A histidine, the amino acid that gives histidine phosphotransfer (HPt) domains their name, sits in the largely helical site approached here. The target is an HPt domain-containing protein from Paracoccaceae, and the binder is an antibody Fv. All structures and outcomes come from computation, and no experiment has checked them.

Target sequence: MINWTRVDELRCEVGEEAFAEVLELFLEEVDEVIGRLDPGRAPADLAADLHFVRGSALNLGFRDFCRRCQDVEHQLAEREDIDLAPLLAAYASAKAELLAKAWIRRDVA

Starting antibody: VH: EVKLEESGAELVRPGASVTLSCAASGYTDTDSAMHWVKQPPVGGLEWIGTLSENNDKAAYNQNFKGRATLTADKSSSTAYMELRSLTSEDSAVYYCTRKVPLQNKTFGFTYKFYWGQGTSVTVSS VL: DIQMTQSPSSLSASLGGKVTITCQSSQDIFFDIGWYQHKPGKGPRLLIHYSYFLQPDIPSRFSGSGSGRDYSFSISNLEPEDTATYYCLQFVDYPHTFGAGTKLELK

Computed backbone of the complex, before any changes:
């Protein structure tokens, strides 16, 4: 689900003290974009939001979520009906795992 | 501004060793990994190895395992690569590279990628 | 080690044209691929990160795509300064590995 080696690398890159703040900012921004995903939006706007969230999520190692984003982008490009359910489920699962392990591990340490 | 400054050109004999340096300057608080890349005069780029300064773990390309050693001195912000048992095939330009997150601006996809200017190593018979 | 099979090894193309370079990995690399431009006398320059993210100050005529084990990189509206060697690099796992490179020459 999550590439924890990548998460640990991010912790090193931004420093232990800043990691919690960076993670909170990342999740706040991604949550906002996720919350406005709607099959009824203009395809270009939806594609731009998917592009943004996929890039951000790759830096946290959200592998399955990023694949689901690409699937929706392909649906948009092929003018197919858009199915957001797998994408939203993958995000919720990845976010829950991240919060349970990354946040708690920092607080214990 | 972050810069990676590599050591100067080397002329060495076959069988010798060389140690190349890569000094980070400009203000940065990161312990991100340092990577080393070989550019031979003929052929393509080759990743040599990576040192994670956080835990002193190194990973090496199999072609260099046993001949290359990556180290770092955090007090001087300098990374080193020792390459041993040199042959003419080791004549190349050697680069160091690392990515640095932009402070407090965005999430991890706003990295800036830095490359040293390259160190030319010539192994002459 | 993850092998990156890059093709073609060389290209000759006309100004204003389009070229596409491919890399196939020996296993899934989960979008962890970068595309680099390398010119003699200069260090490599990252153009595309994570398969399709265009780096700052890189013209939009450069693009990338792909997933799983199959990735591609394209340059449209070719300009003379695009003469260079191009490489893919996987960074999903250590050791990181480059493709063999593609030399691009323009007429």
């Amino acid at each position: 689900m999550i590439n924890w080696t990548r998460v640990d690398e991010l912790r090193c890159e931004v420093g232990e003290e800043a990691f919690a703040e960076v993670l909170e900012l990342f999740l706040e921004e991604v949550d906002e974009v996720i919350g406005r995903l709607d099959p009824g939006r203009a395809p270009a706007d939806l594609a731009a939001d998917l592009h943004f969230v996929r890039g951000s999520a790759l830096n946290l190692g959200f592998r399955d979520f990023c694949r689901r984003c690409q699937d929706v982008e392909h649906q948009l490009a092929e003018r197919e009906d858009i199915d957001l359910a797998p994408l939203l489920a993958a995000y919720a699962s990845a976010k829950a795992e991240l919060l349970a392990k990354a946040w708690i591990r920092r607080d214990v340490a | 501004e972050v810069k990676l400054e590599e050591s100067g050109a080397e002329l060495v004999r076959p069988g010798a060793s060389v140690t190349l340096s890569c000094a980070a300057s400009g203000y940065t608080d990161t312990d991100s990994a340092m990577h080393w890349v070989k550019q031979p005069p003929v052929g393509g780029l080759e990743w040599i190895g990576t040192l994670s300064e956080n835990n002193d773990k190194a990973a090496y390309n199999q072609n260099f395992k046993g001949r290359a050693t990556l180290t770092a001195d955090k007090s001087s912000s300098t990374a080193y690569m020792e390459l041993r048992s040199l042959t003419s095939e080791d004549s190349a330009v050697y680069y160091c590279t690392r990515k640095v997150p932009l402070q407090n601006k965005t999430f991890g996809f706003t990295y800036k990628f830095y490359w040293g200017q390259g160190t030319s190593v010539t192994v002459s018979s | 080690d993850i092998q990156m099979t890059q093709s073609p090894s060389s290209l000759s193309a006309s100004l204003g044209g389009k070229v596409t370079i491919t890399c196939q990995s020996s296993q899934d690399i989960f979008f962890d691929i970068g595309w680099y431009q390398h010119k003699p006398g200069k260090g490599p320059r990252l153009l595309i990160h994570y398969s399709y993210f265009l780096q700052p100050d890189i013209p939009s005529r450069f693009s990338g795509s792909g997933s799983g084990r199959d990735y591609s990189f394209s340059i449209s509206n070719l300009e003379p300064e695009d003469t260079a060697t191009y490489y893919c690099l996987q960074f999903v796992d250590y050791p990181h590995t480059f493709g063999a490179g593609t030399k691009l020459e323009l007429k």

Numbering runs sequentially along each chain, without an antibody scheme. Each round edits the incumbent, the best design so far.

What does S to T at heavy-chain position 32, in CDR-H1, do in round 1?

Result: It is predicted to be harmless. Serine grazes target E13, and threonine's extra methyl makes fuller contact without evident benefit. The starting design remains the incumbent.

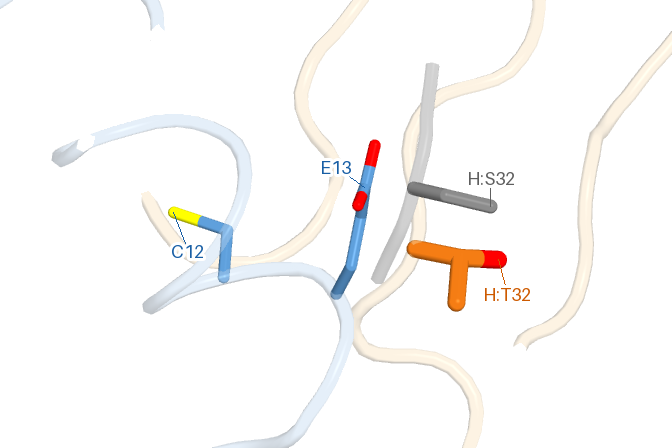
Heavy-chain S to T at position 32 near target C12 and E13, with the old side chain gray, the new orange and target residues blue. Throughout, dashed lines are the polar contacts of just the one model drawn; the text counts only contacts that most of the models share.

Round 2 makes F to I at heavy-chain position 107 and Y to I at 111, both in CDR-H3. How does the pair fare?

Result: The modelled interaction gets weaker. Y111 lies against target R6 and E13 and hydrogen bonds to both, which isoleucine's side chain cannot do. The pose shifts, taking position 107 from the fringe of target L25 and E29 to H51 and S56. Neither edit is kept.

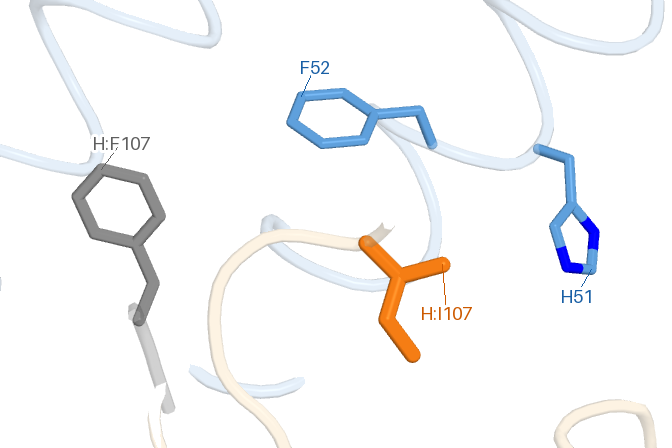
Heavy-chain F to I at position 107 near target H51 and F52, with the old binder laid onto the new pose.

What follows in round 3 from K to R at heavy-chain position 105 and D to E at light-chain position 32?

Result: The design is predicted to bind better and becomes the incumbent. Position 105 makes no lasting contact either way. In CDR-L1, where D32 had no steady partner, the longer E32 forms salt bridges with target R6 and R63 and a hydrogen bond to N3. Heavy-chain K99 also pairs with target E9, and heavy-chain F107 reaches target V30. Glutamate's reach is a plausible cause, though it is not tested alone.

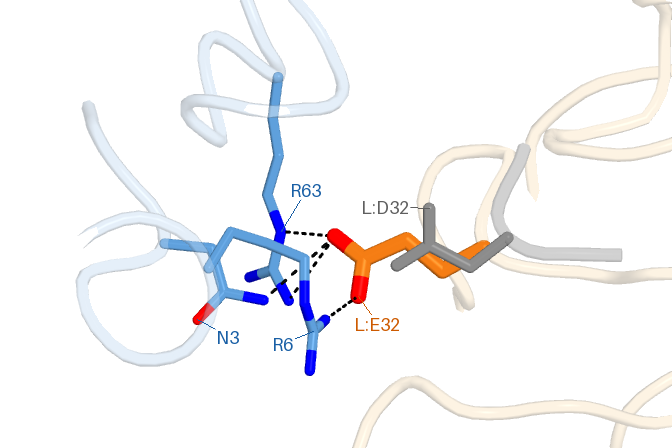
Light-chain D to E at position 32 with target N3, R6 and R63.

How does round 4's F to W at light-chain position 31 turn out?

Result: It is predicted to impair binding and is dropped. Phenylalanine rests against target L58, C66, R67 and Q70. Tryptophan loses L58, and nearby light-chain Y52 loses target H51, suggesting that the larger ring fits poorly.

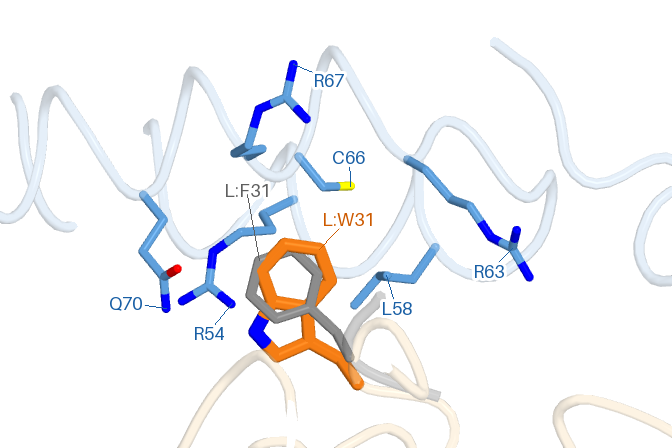
Light-chain F to W at position 31 among target R54, L58, R63, C66, R67 and Q70.

Round 5 combines T to S at heavy-chain position 106 with light-chain D to Y at 28 and F to S at 53. What happens?

Result: The set is predicted to be very harmful and is discarded. T106 gives up target F52, D28 its salt bridge to target R67, and F53 its contact with target H51, R54 and G55. No replacement finds a steady partner, and the blame cannot be apportioned.

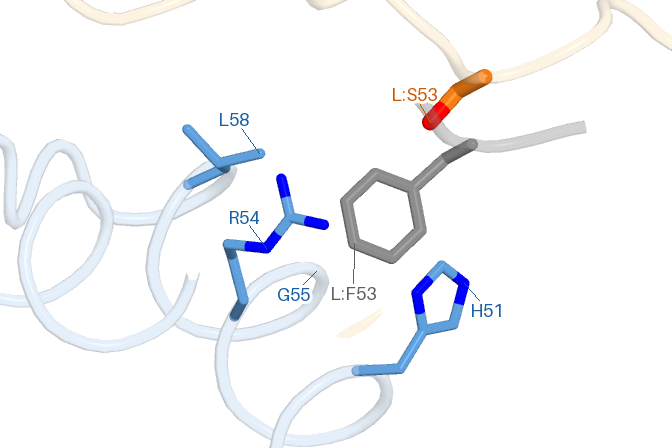
Light-chain F to S at position 53 near target H51, R54, G55 and L58.

What about round 6, with light-chain D to E at position 28 and F to I at 30?

Result: The modelled interaction gets much weaker, so the incumbent stays. The local contacts hardly explain this: E28 keeps the salt bridge to target R67, and I30 still touches target R63. Farther away, CDR-H3 loses contact with target V14, F52 and N59.

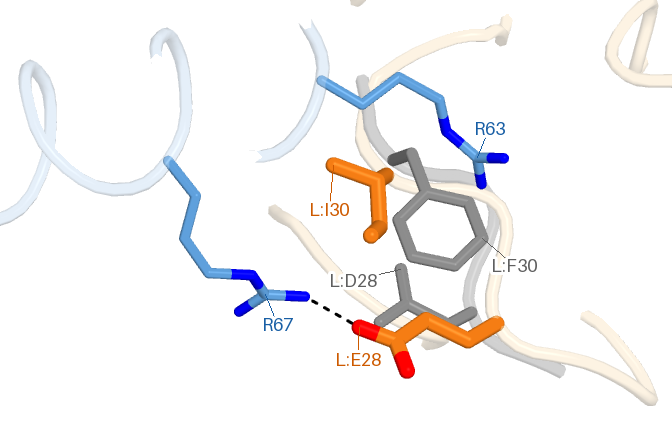
Light-chain F to I at position 30 and D to E at 28, with target R63 and R67.

Round 7 edits the light chain: F to I at position 31, Y to T at 50 and V to Y at 92. Where does that lead?

Result: The variant is predicted to bind far worse and is set aside. It has no reliable docked structure to inspect. It removes both the F31 ring and Y50, which lies against target L58 and N59 and hydrogen bonds to both. It also adds bulk near target N3, R6 and R63. Any of these could matter.

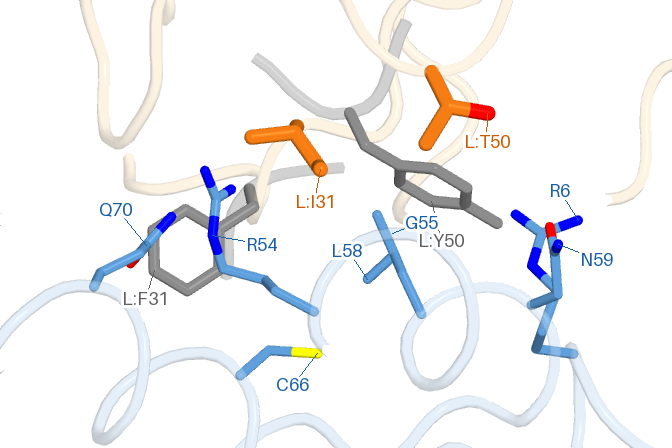
Light-chain F to I at position 31 and Y to T at 50, near target R6, L58, N59 and C66.

What is the effect in round 8 of F to G at heavy-chain position 109?

Result: It is predicted to be severely damaging and is rejected. The ring sits against target L10, V22 and N59, whereas glycine only brushes N59 and the pose moves. Losing a hydrophobic anchor, perhaps with added loop flexibility, is the likely reason.

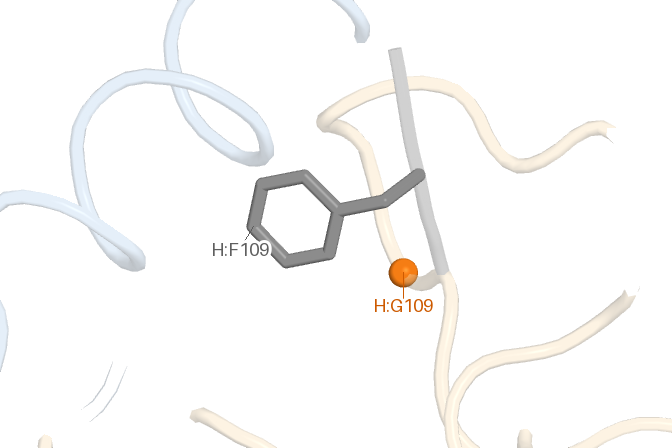
Heavy-chain F to G at position 109, with the old binder laid onto the new pose.

How does round 9 go, with heavy-chain N to S at position 54 and R to L at 105, plus light-chain F to K at 31?

Result: Predicted binding is greatly impaired, and the incumbent stands. No trustworthy pose emerges. Previously N54 touched target C12, and R105 had no steady partner. Lysine in place of F31 would bring positive charge near target R67, a possible but unisolated cause.

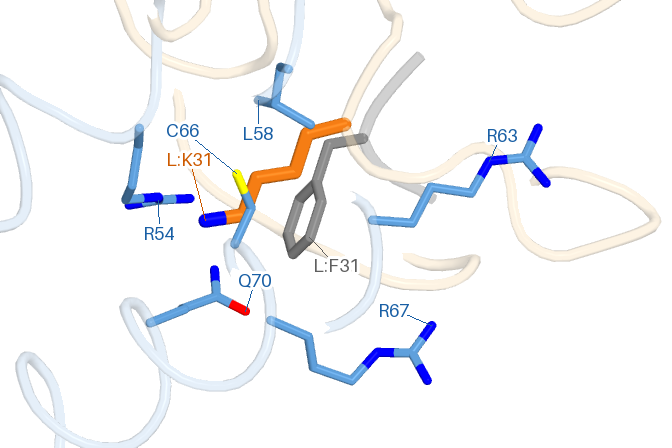
Light-chain F to K at position 31 near target R63, C66 and R67, with the variant laid onto the earlier pose.

Round 10 makes F to I at heavy-chain position 109. What changes?

Result: The edit is predicted to be tolerated, with no clear gain, and is not carried forward. Isoleucine keeps target L10, V22 and N59 and adds L60, while heavy-chain F107 loses target V30 and S56. Together with round 8, this suggests that hydrophobic bulk matters here more than aromaticity.

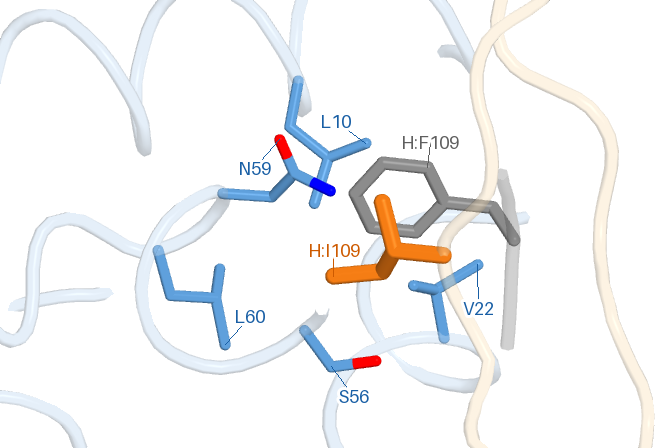
Heavy-chain F to I at position 109 among target L10, V22, S56, N59 and L60.

What comes of round 11's heavy-chain edits, P to Y at position 101, R to H at 105 and Y to H at 111?

Result: The modelled interaction weakens sharply, and all are dropped. Position 101 keeps target E13 but loses V14. H111 retains the hydrogen bond to target E13 without tyrosine's close fit against E13 and N59, and position 105 stays unengaged. The lost packing may be responsible.

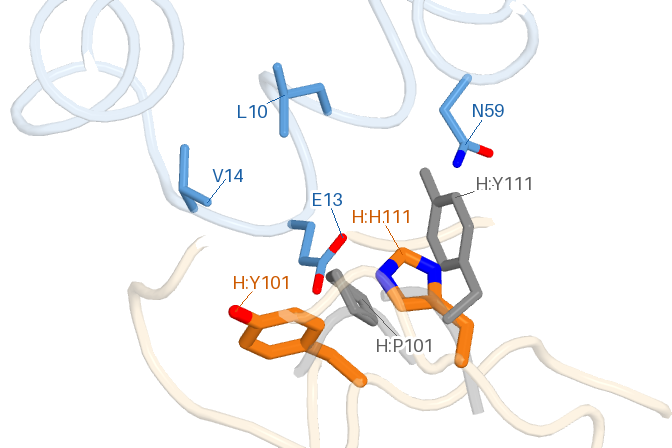
Heavy-chain Y to H at position 111 and P to Y at 101, with target L10, E13, V14 and N59.

Round 12 brings heavy-chain F to Y at position 107 and F to S at 109, with light-chain Y to G at 50. How does it fare?

Result: It is predicted to bind much worse, yields no dependable pose and is discarded. F107 had been nestled among target E29, V30, F52, V53 and S56. Adding a hydroxyl there while stripping the rings from F109 and Y50 probably disturbs several anchors at once.

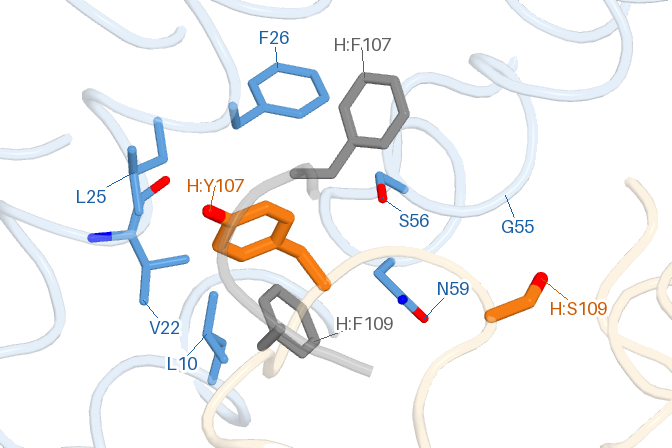
Heavy-chain F to Y at position 107 and F to S at 109 near target L10, V22 and F26, with the variant laid onto the earlier pose.

What does D to E at light-chain position 28 do by itself in round 13?

Result: It is predicted to improve binding and enters the incumbent. The contacts do not explain why, since the salt bridge to target R67 disappears, as does light-chain Y50's hydrogen bond to target N59. The outcome does point to the loss of F30, alone or in combination, as the trouble in round 6.

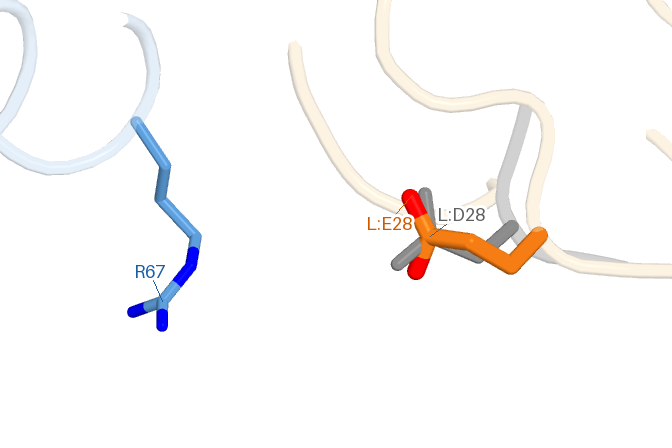
Light-chain D to E at position 28 with target R67.

And round 14, with heavy-chain D to P at position 31 and F to Y at 107?

Result: The pair is predicted to be harmful and is not kept. Position 31 loosens its contact with target C12. F107 touches target F26, E29, V30, F52, V53 and S56, but tyrosine retains only F52. A hydroxyl may suit this largely nonpolar pocket poorly, although the proline could contribute.

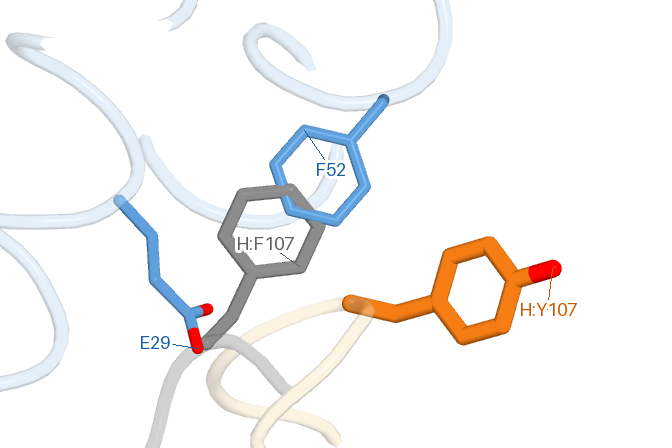
Heavy-chain F to Y at position 107 near target E29 and F52, with the old binder laid onto the new pose.

Round 15 makes heavy-chain D to N at position 31 and Q to I at 103, plus light-chain Y to F at 52. What is the outcome?

Result: The set is predicted to be advantageous and forms the new incumbent. N31 only skims target C12 and E13. I103 adds target V14 to glutamine's contact with V22. Light-chain F52 gives up a hydrogen bond to the backbone of target G55 but spreads from H51 and R54 across G55, L58 and C66. Broader nonpolar contact is a reasonable explanation, though no single edit can claim it.

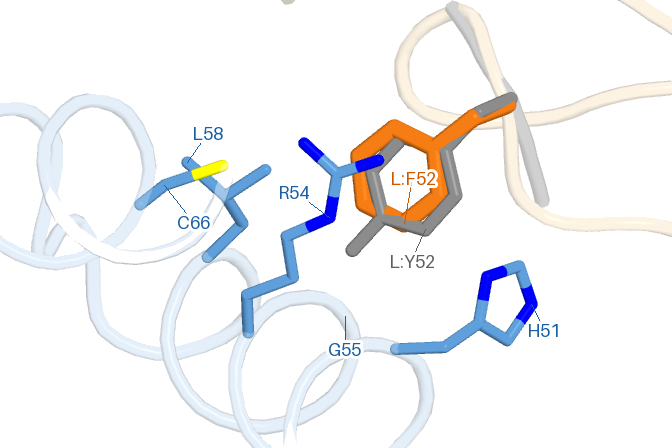
Light-chain Y to F at position 52 among target H51, R54, G55, L58 and C66.

What happens in round 16 with E to K at light-chain position 32?

Result: It is predicted to be highly damaging, leaves no credible pose and is rejected. Glutamate bonds with target N3, R6 and R63, so the reversed charge probably trades attraction to those arginines for repulsion.

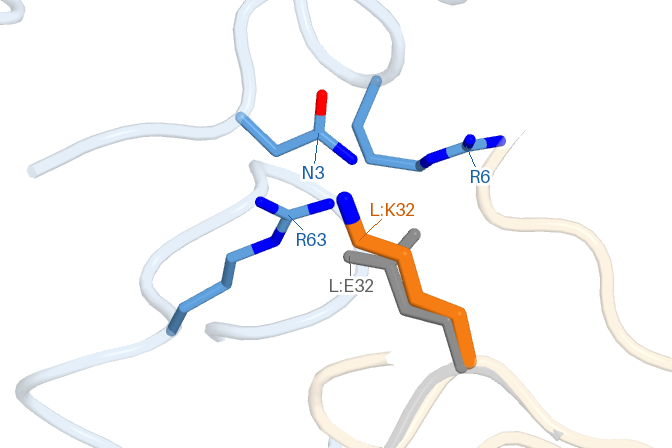
Light-chain E to K at position 32 near target N3, R6 and R63, with the variant laid onto the earlier pose.

The best design is that of round 15, which also carries the edits of rounds 3 and 13. It is predicted to bind far better than the start, with a confidently modelled interface.

Final antibody: VH: EVKLEESGAELVRPGASVTLSCAASGYTDTNSAMHWVKQPPVGGLEWIGTLSENNDKAAYNQNFKGRATLTADKSSSTAYMELRSLTSEDSAVYYCTRKVPLINRTFGFTYKFYWGQGTSVTVSS VL: DIQMTQSPSSLSASLGGKVTITCQSSQEIFFEIGWYQHKPGKGPRLLIHYSFFLQPDIPSRFSGSGSGRDYSFSISNLEPEDTATYYCLQFVDYPHTFGAGTKLELK

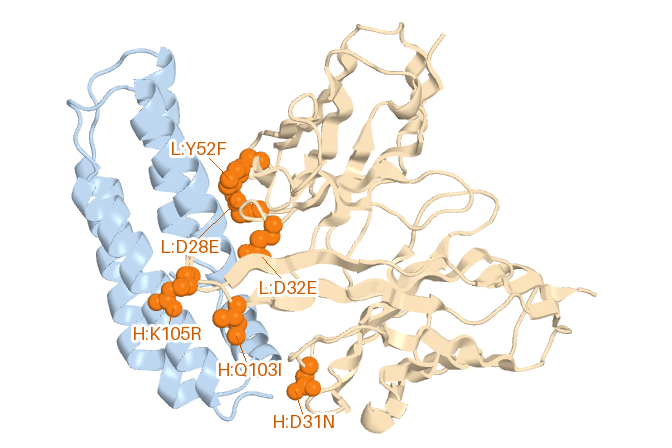
The final complex, with the target pale blue, the binder pale orange and side chains that differ from the start as orange spheres.

Against this target, the predictions favor a hydrophobic CDR-H3. In the heavy chain, that means phenylalanine at 107 against target V30, V33 and V53, and phenylalanine or isoleucine at 109 against target L10, V22 and L60. Heavy-chain P101 and I103 cover target V14, while Y111 and K99 pair with target E13 and E9, respectively.

In the light chain, they favor glutamate at 32 for target R6 and R63, and at 28 for unclear reasons. Phenylalanines at 30, 31 and 52 cover the target surface from H51 to Q70, with light-chain Y50 hydrogen bonding to target L58 and N59.

They disfavor lysine at light-chain 32, tryptophan at light-chain 31 and glycine at heavy-chain 109. Less certainly, because the evidence comes from combined edits, they also disfavor replacing heavy-chain F107 or Y111, or light-chain F30 or Y50.